# Tuning a nanobody against a Streptomycetaceae phage protein

A tryptophan stands out on one helix of the target, a phage protein from Streptomycetaceae, and all three binding loops of the starting nanobody lie on or beside that helix. The sequence used here may be a single domain of the protein. Every structure and binding effect below comes from computation, and none has been measured.

Target: MSLGTAHVSRALDVARDWKPPRDLPSERRSSFSIELARAQVWAGLMDDAFESLKAARRVAPQHTREHPWAREDTATLRRLKRADAEELTAFAAWIGAV

Starting nanobody: QVQLVESGGGLVQAGGSLRLSCAASGSISSILLVGWYRQAPGKQRELVAVILSSGATLYADSVEGRSTISSDNAKNTVYLQLSSLKPEDTAVYYCNAGARGSGYYGSYYEYWGQGTQVTVSS

The two are predicted to dock like this:
Amino acid sequence: MSLGTAHVSRALDVARDWKPPRDLPSERRSSFSIELARAQVWAGLMDDAFESLKAARRVAPQHTREHPWAREDTATLRRLKRADAEELTAFAAWIGAV
Amino acid sequence: QVQLVESGGGLVQAGGSLRLSCAASGSISSILLVGWYRQAPGKQRELVAVILSSGATLYADSVEGRSTISSDNAKNTVYLQLSSLKPEDTAVYYCNAGARGSGYYGSYYEYWGQGTQVTVSS
Repeated sequence: MSLGTAHVSRALDVARDWKPPRDLPSERRSSFSIELARAQVWAGLMDDAFESLKAARRVAPQHTREHPWAREDTATLRRLKRADAEELTAFAAWIGAV
Repeated sequence: QVQLVESGGGLVQAGGSLRLSCAASGSISSILLVGWYRQAPGKQRELVAVILSSGATLYADSVEGRSTISSDNAKNTVYLQLSSLKPEDTAVYYCNAGARGSGYYGSYYEYWGQGTQVTVSS
């Protein structure tokens, strides 16, 4: 019997709202958001995943732009979201995800 | 499929320490994150700490500064070190893994251990 969701906050929900310490290097803080986005994509939490990718960009734009997971997951989000989203389209162009 | 087995609980005096273990087996390469939760009598289960596959960690406010989550990838085990324990830390502690499914994206499963009791006496 699966008890994974009925009465328990998911770790992904808590991690979404948690912020890495500001004294960590920006690339480390960006990597946290990129890894969170990866888990969120697999969990089907597409809006949360995009917010995490945007947070990664705000923290370390060049690190995010060069990160293979960020590019791959952006391309995945474009394929999985049904409606055109101008912001996601612009993000995908910026990161080179076609 | 992922199986999780917790151990390390027990009775401890206030101010003491315990290390909880969560041993993972099965399709462990699919695990994206591991979390520790606890449930005190009459309360909802709450998150204690999370570790991501990269080793990045986060902690609930209630245990920050008094807990450390870590992993030993060679043993496929995640640890929760609890210190400066208080009677209010008394709970059943559960390990949880979020894992990707096989096939396409959007396939994500959570797995739970059976729990290990921690009891803190004054």

Residues are numbered sequentially along each chain, without an antibody numbering scheme. The tryptophan is the target's W42. All mutations are in the nanobody, and each mutant is built on the working design, the best so far. A mutant replaces that design only if it is predicted to bind better; otherwise its mutations are dropped.

## CDR1 and CDR3 around the target's W42

Predicted affinity for the L32I mutant goes down. In CDR1, L32 rests against the target's A39 and W42, whereas the mutant cannot be placed reliably. Isoleucine is just as hydrophobic but branches closer to the backbone, so shape probably matters here.

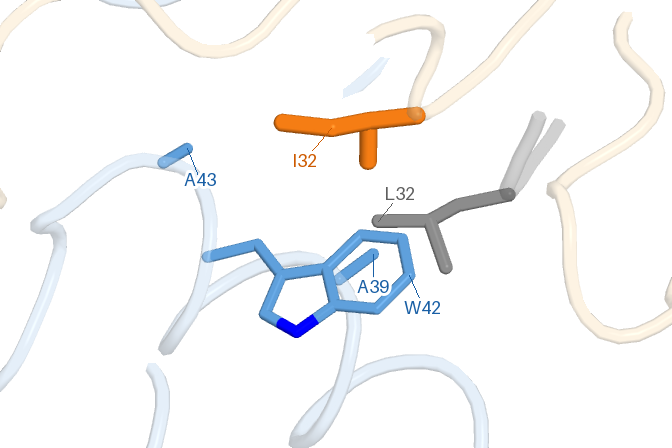
L32I beside the target's A39, W42 and A43, with the old side chain in gray, the new one in orange and target residues in blue. The close-ups each come from a single predicted structure, whose polar contacts are dashed; the description keeps to bonds found in a majority of the models.

In comparison to the working design, the binder carrying Y105R shows a large loss of predicted affinity. The CDR3 tyrosine covers the target's V41, W42 and T76, and with arginine the binding geometry becomes uncertain. A long, charged side chain plausibly suits this mostly nonpolar patch poorly.

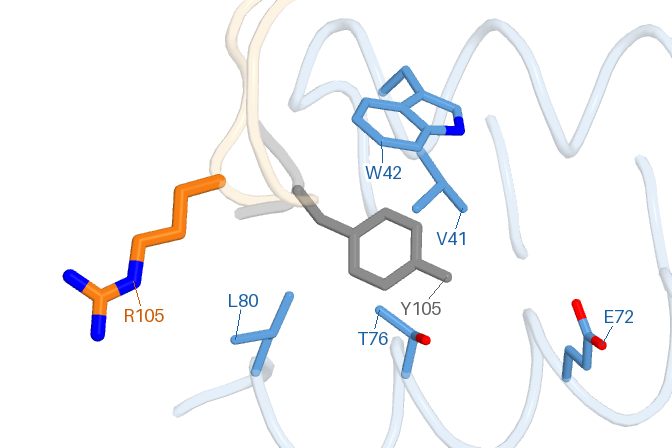
Y105R with the target's V41, W42, E72, T76 and L80.

As far as modelled binding goes, Y105D together with Y108H is strongly detrimental. Both CDR3 tyrosines touch the target's W42, and Y108 also reaches the target's L12 and A43. No dependable complex emerges for the mutant. Smaller, more polar side chains may cover these surfaces badly, but the two effects cannot be separated.

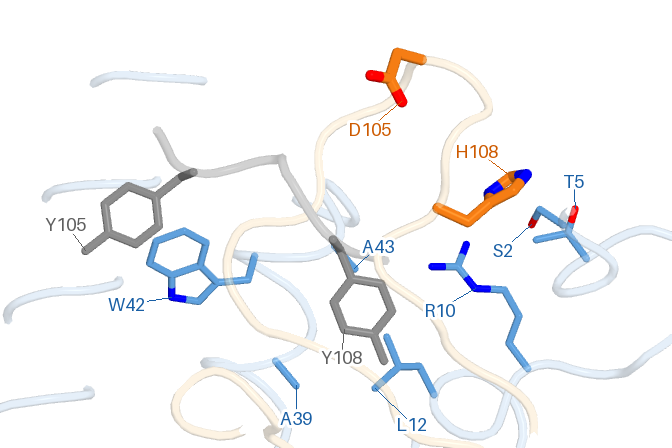
Y105D and Y108H, laid onto the working design's pose, with target residues including L12, A39, W42 and A43.

Expected affinity falls with R100I. In CDR3, R100 lies against the target's W42, a contact that cannot be confirmed for isoleucine. Arginine can lay its long chain and flat, charged tip along an aromatic ring, which a short hydrocarbon may be unable to imitate.

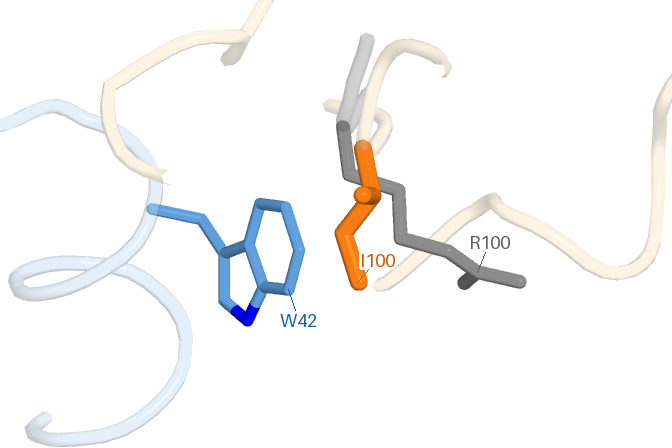
R100I next to the target's W42.

The binder carrying R100V also shows a loss of predicted affinity relative to the working design. Valine is shorter still, and its position relative to the target's W42 is unresolved. The two substitutions suggest that hydrophobicity alone does not replace arginine's reach or charge.

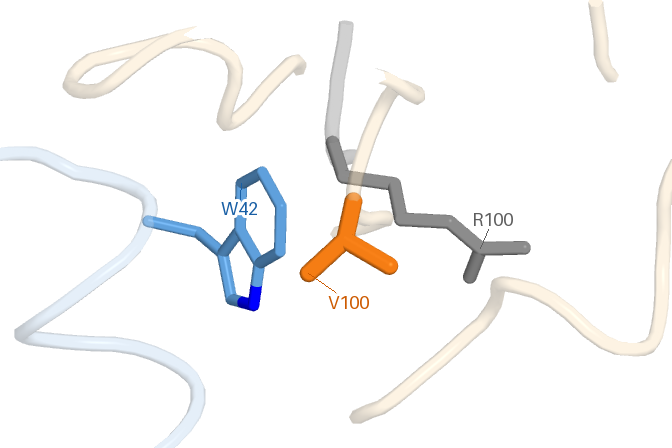
R100V next to the target's W42.

## CDR2 and the middle of CDR3

For binding the target, L52I combined with Y105R is computed to be highly unfavorable. L52 in CDR2 contacts the target's F32 and E35, while Y105 sits on the patch by the target's W42. Neither replacement can be located with confidence. Since Y105R alone already brings a large predicted loss, this mutant says little about isoleucine at position 52.

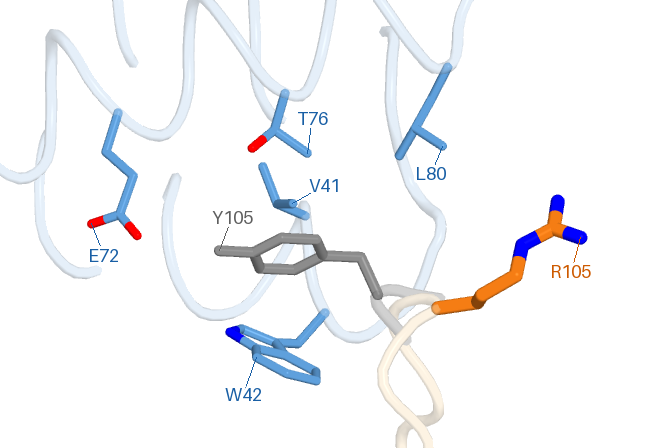
Y105R in the double mutant, laid onto the working design's pose, with the target's V41, W42, E72, T76 and L80.

Predicted affinity drops for G106L. The CDR3 glycine makes a main-chain hydrogen bond with the backbone of the target's W42, and the mutant yields no trustworthy arrangement. Glycine permits close approach and unusual backbone angles, either of which a side chain could compromise.

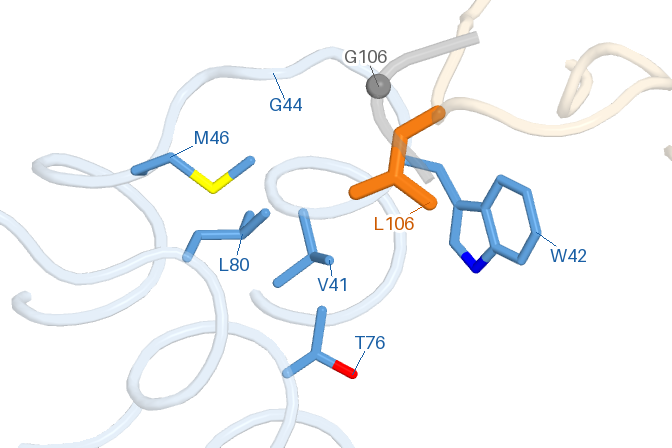
G106L with target residues including V41, W42, G44 and M46.

Against the working design, the Y108L mutant is expected to lose affinity. The tyrosine spans the target's L12, W42 and A43, but where leucine would settle is unclear. Because leucine is also hydrophobic, the loss hints that the size or flatness of the ring matters.

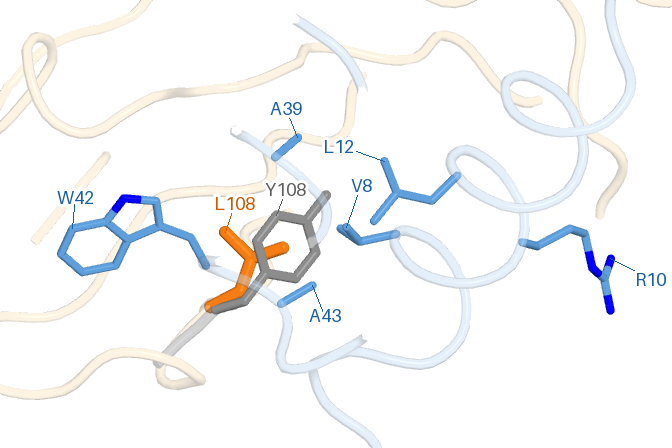
Y108L with target residues including L12, A39, W42 and A43.

S107D is detrimental to modelled binding. Like the glycine before it, S107 bonds backbone to backbone with the target's W42. Aspartate could in principle do the same, yet the mutant has no well-defined placement. Its negative charge may be unwelcome or may disturb the loop; the contacts do not settle the cause.

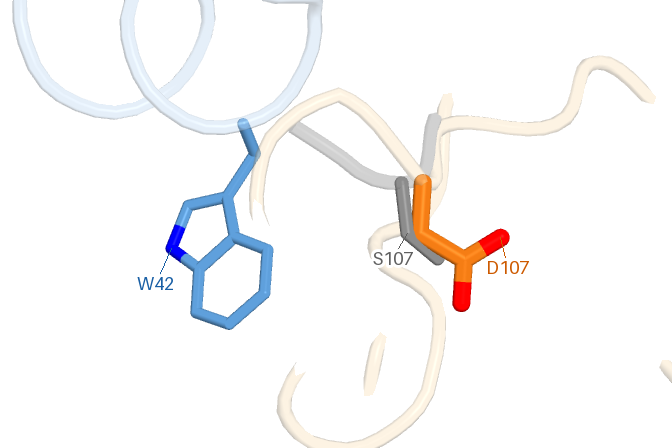
S107D beside the target's W42.

## The flanks of the interface

Computed affinity for the E110A mutant falls sharply. This CDR3 glutamate only grazes the target's R10, and with alanine the complex is no longer modelled convincingly. Lost charge attraction is one possibility, but so slight a contact does not explain so large an effect.

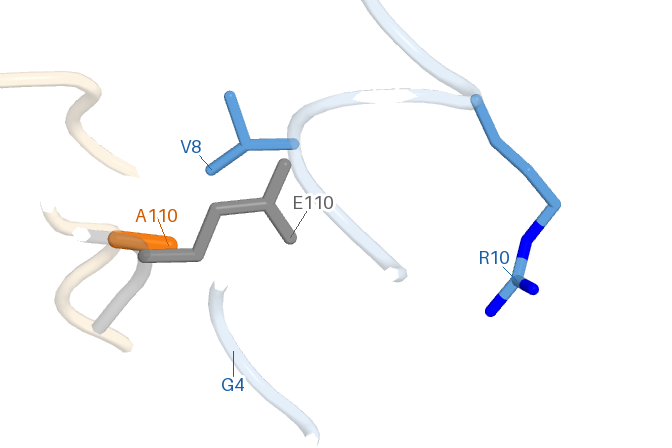
E110A with the target's G4, V8 and R10.

Compared with the working design, the binder carrying S54N and Y108T shows a steep loss of predicted affinity. S54 in CDR2 hydrogen bonds to the target's E35 through both backbone and side chain, and Y108 lies against the target's W42. The mutant's contacts remain undetermined. Threonine removes the ring and asparagine adds bulk near the glutamate, so either could contribute.

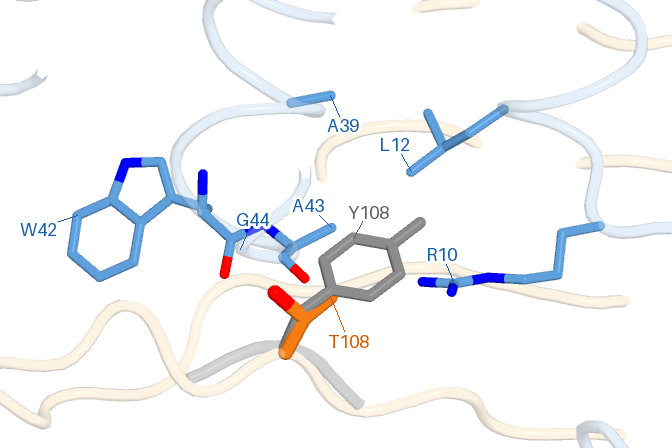
Y108T in the double mutant, laid onto the working design's pose, with target residues including L12, W42 and A43.

As far as predicted binding goes, pairing L58W with Y108Q is very damaging. L58 in CDR2 nestles among the target's A15, W18 and F32, and Y108 covers the target's L12, W42 and A43. The model offers no firm position for this mutant. Tryptophan may crowd the first site and glutamine may be too polar for the second, but neither is tested alone.

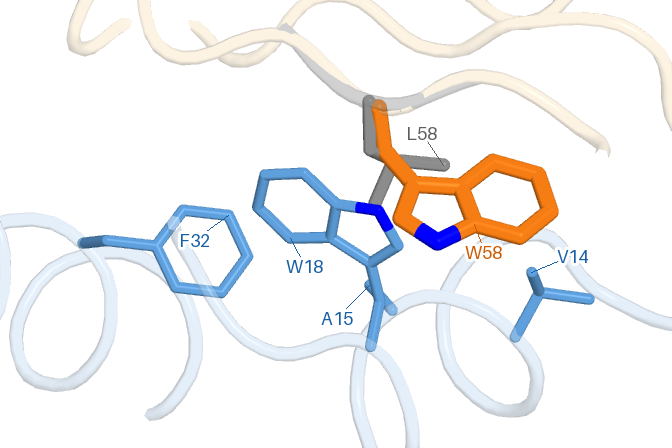
L58W in the double mutant, laid onto the working design's pose, with the target's V14, A15, W18 and F32.

## CDR3 positions 104 to 106

Predicted affinity for G106T goes down a long way. The glycine's backbone bond to the target's W42 cannot be verified in the mutant, whose placement is doubtful. With both a polar and a nonpolar replacement faring worse, the likely need here is for no side chain at all.

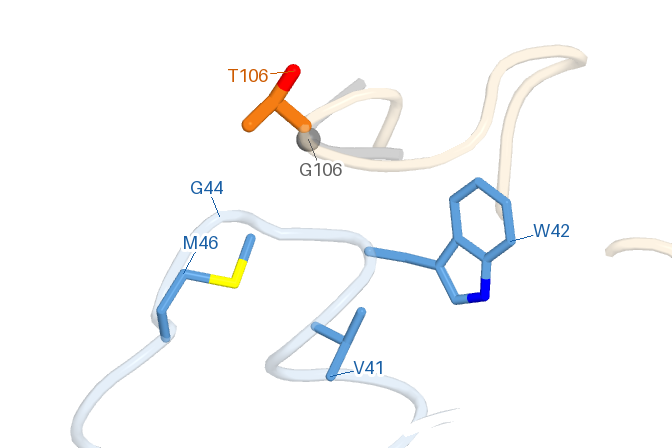
G106T with the target's V41, W42, G44 and M46.

In comparison to the working design, the binder carrying Y104G and Y105P shows a large gain in predicted affinity. Position 104 merely brushes the target's W42, as either tyrosine or glycine. P105 keeps the tyrosine's contacts with the target's W42 and T76, though not with V41.

The gain does not come from new contacts at these positions. Proline offers a compact, uncharged ring and restricts the backbone, while glycine allows tight turns, so the pair may shape the loop to fit. Neither can be credited alone, and both enter the working design.

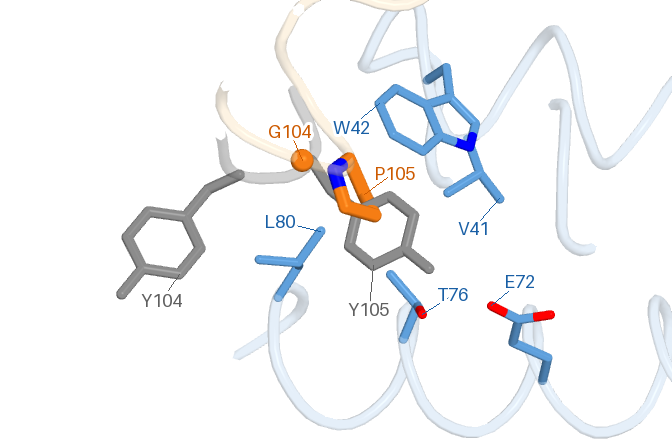
Y104G and Y105P with the target's V41, W42, E72, T76 and L80.

## Contacts with the target's F32, E35 and W42

For modelled binding, L52F is beneficial. In the updated working design, L52 touches only the target's F32, whereas phenylalanine reaches the target's F32, E35 and L36. The broader ring probably fills this stretch of helix surface better. Elsewhere, P105 picks up the target's V41, and E110 meets the target's S9 and hydrogen bonds to it. L52F is carried forward.

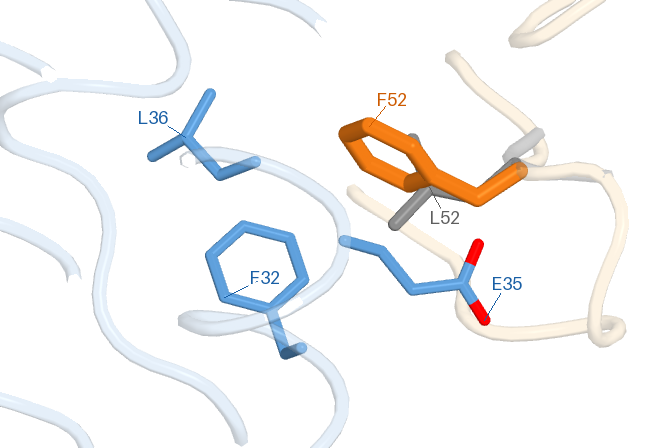
L52F with the target's F32, E35 and L36.

Predicted affinity for the S107Y mutant stays about the same. Tyrosine keeps serine's backbone bond with the target's W42, and its ring adds no contact. E110 gains the target's V8 but loses its hydrogen bond to the target's S9, while A56 and P105 lose the target's F32 and V41, respectively. Position 107 seems to act through its main chain, tolerating a bulky neutral residue here although aspartate fared worse in the starting design. The working design keeps serine.

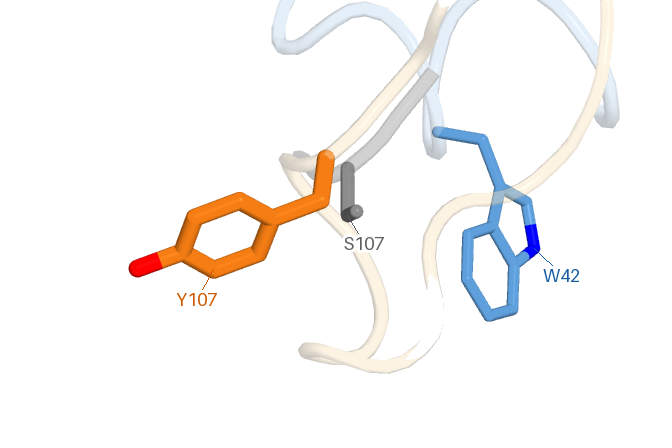
S107Y beside the target's W42.

Relative to the working design, the binder carrying S54A gains predicted affinity. Alanine gives up serine's side-chain hydrogen bond to the target's E35, but retains the backbone bond and packing there and adds contact with the target's W69. Nearby, A56 now leans on the same glutamate and bonds to it through its backbone, while E110 loses its bond to the target's S9. A small nonpolar side chain may let CDR2 settle closer, with the main chain satisfying the glutamate. S54A is kept.

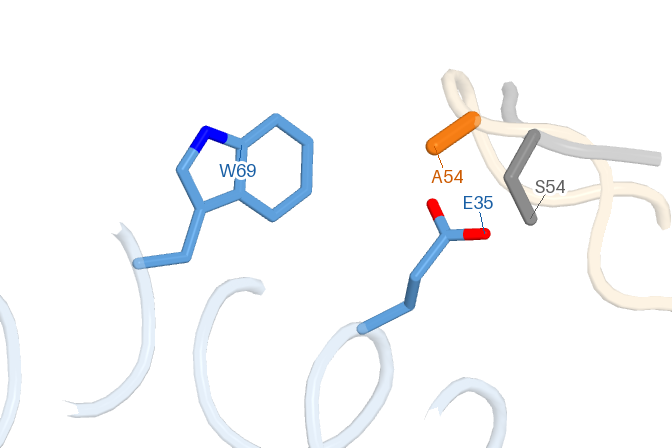
S54A with the target's E35 and W69.

## The assembled interface

The best design overall carries L52F, S54A, Y104G and Y105P. It is predicted to bind far better than the starting nanobody, and its interface is modelled with confidence.

Final nanobody: QVQLVESGGGLVQAGGSLRLSCAASGSISSILLVGWYRQAPGKQRELVAVIFSAGATLYADSVEGRSTISSDNAKNTVYLQLSSLKPEDTAVYYCNAGARGSGGPGSYYEYWGQGTQVTVSS

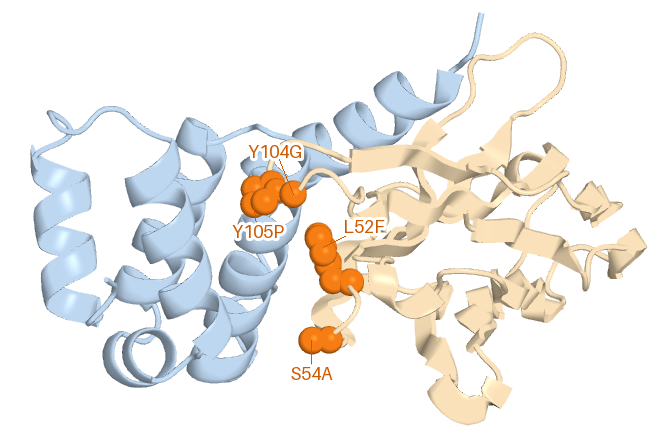
The whole final complex, with the target in pale blue, the binder in pale orange and side chains that differ from the start as orange spheres.

The predictions favor a binder that surrounds the target's W42 with leucine at 32, arginine at 100, proline at 105 (paired with glycine at 104) and tyrosine at 108. Positions 106 and 107 complete that contact through backbone hydrogen bonds. Glycine is preferred at 106, and either serine or tyrosine serves at 107.

In CDR2, they favor an aromatic ring at 52 against the target's F32 and L36, and a small nonpolar residue at 54 by the target's W69, with the backbone of positions 53 to 56 bonding to the target's E35. L58 covers the target's V14, A15, W18 and F32, though its role is never isolated. On the other flank, glutamate is favored over alanine at 110, where it finally lies against the target's H7 and V8.

The changes to avoid, on these predictions, are branching next to the backbone at 32, short hydrophobic side chains at 100, arginine and possibly any charge at 105, a side chain at 106, aspartate at 107, and loss of the tyrosine at 108 or the glutamate at 110.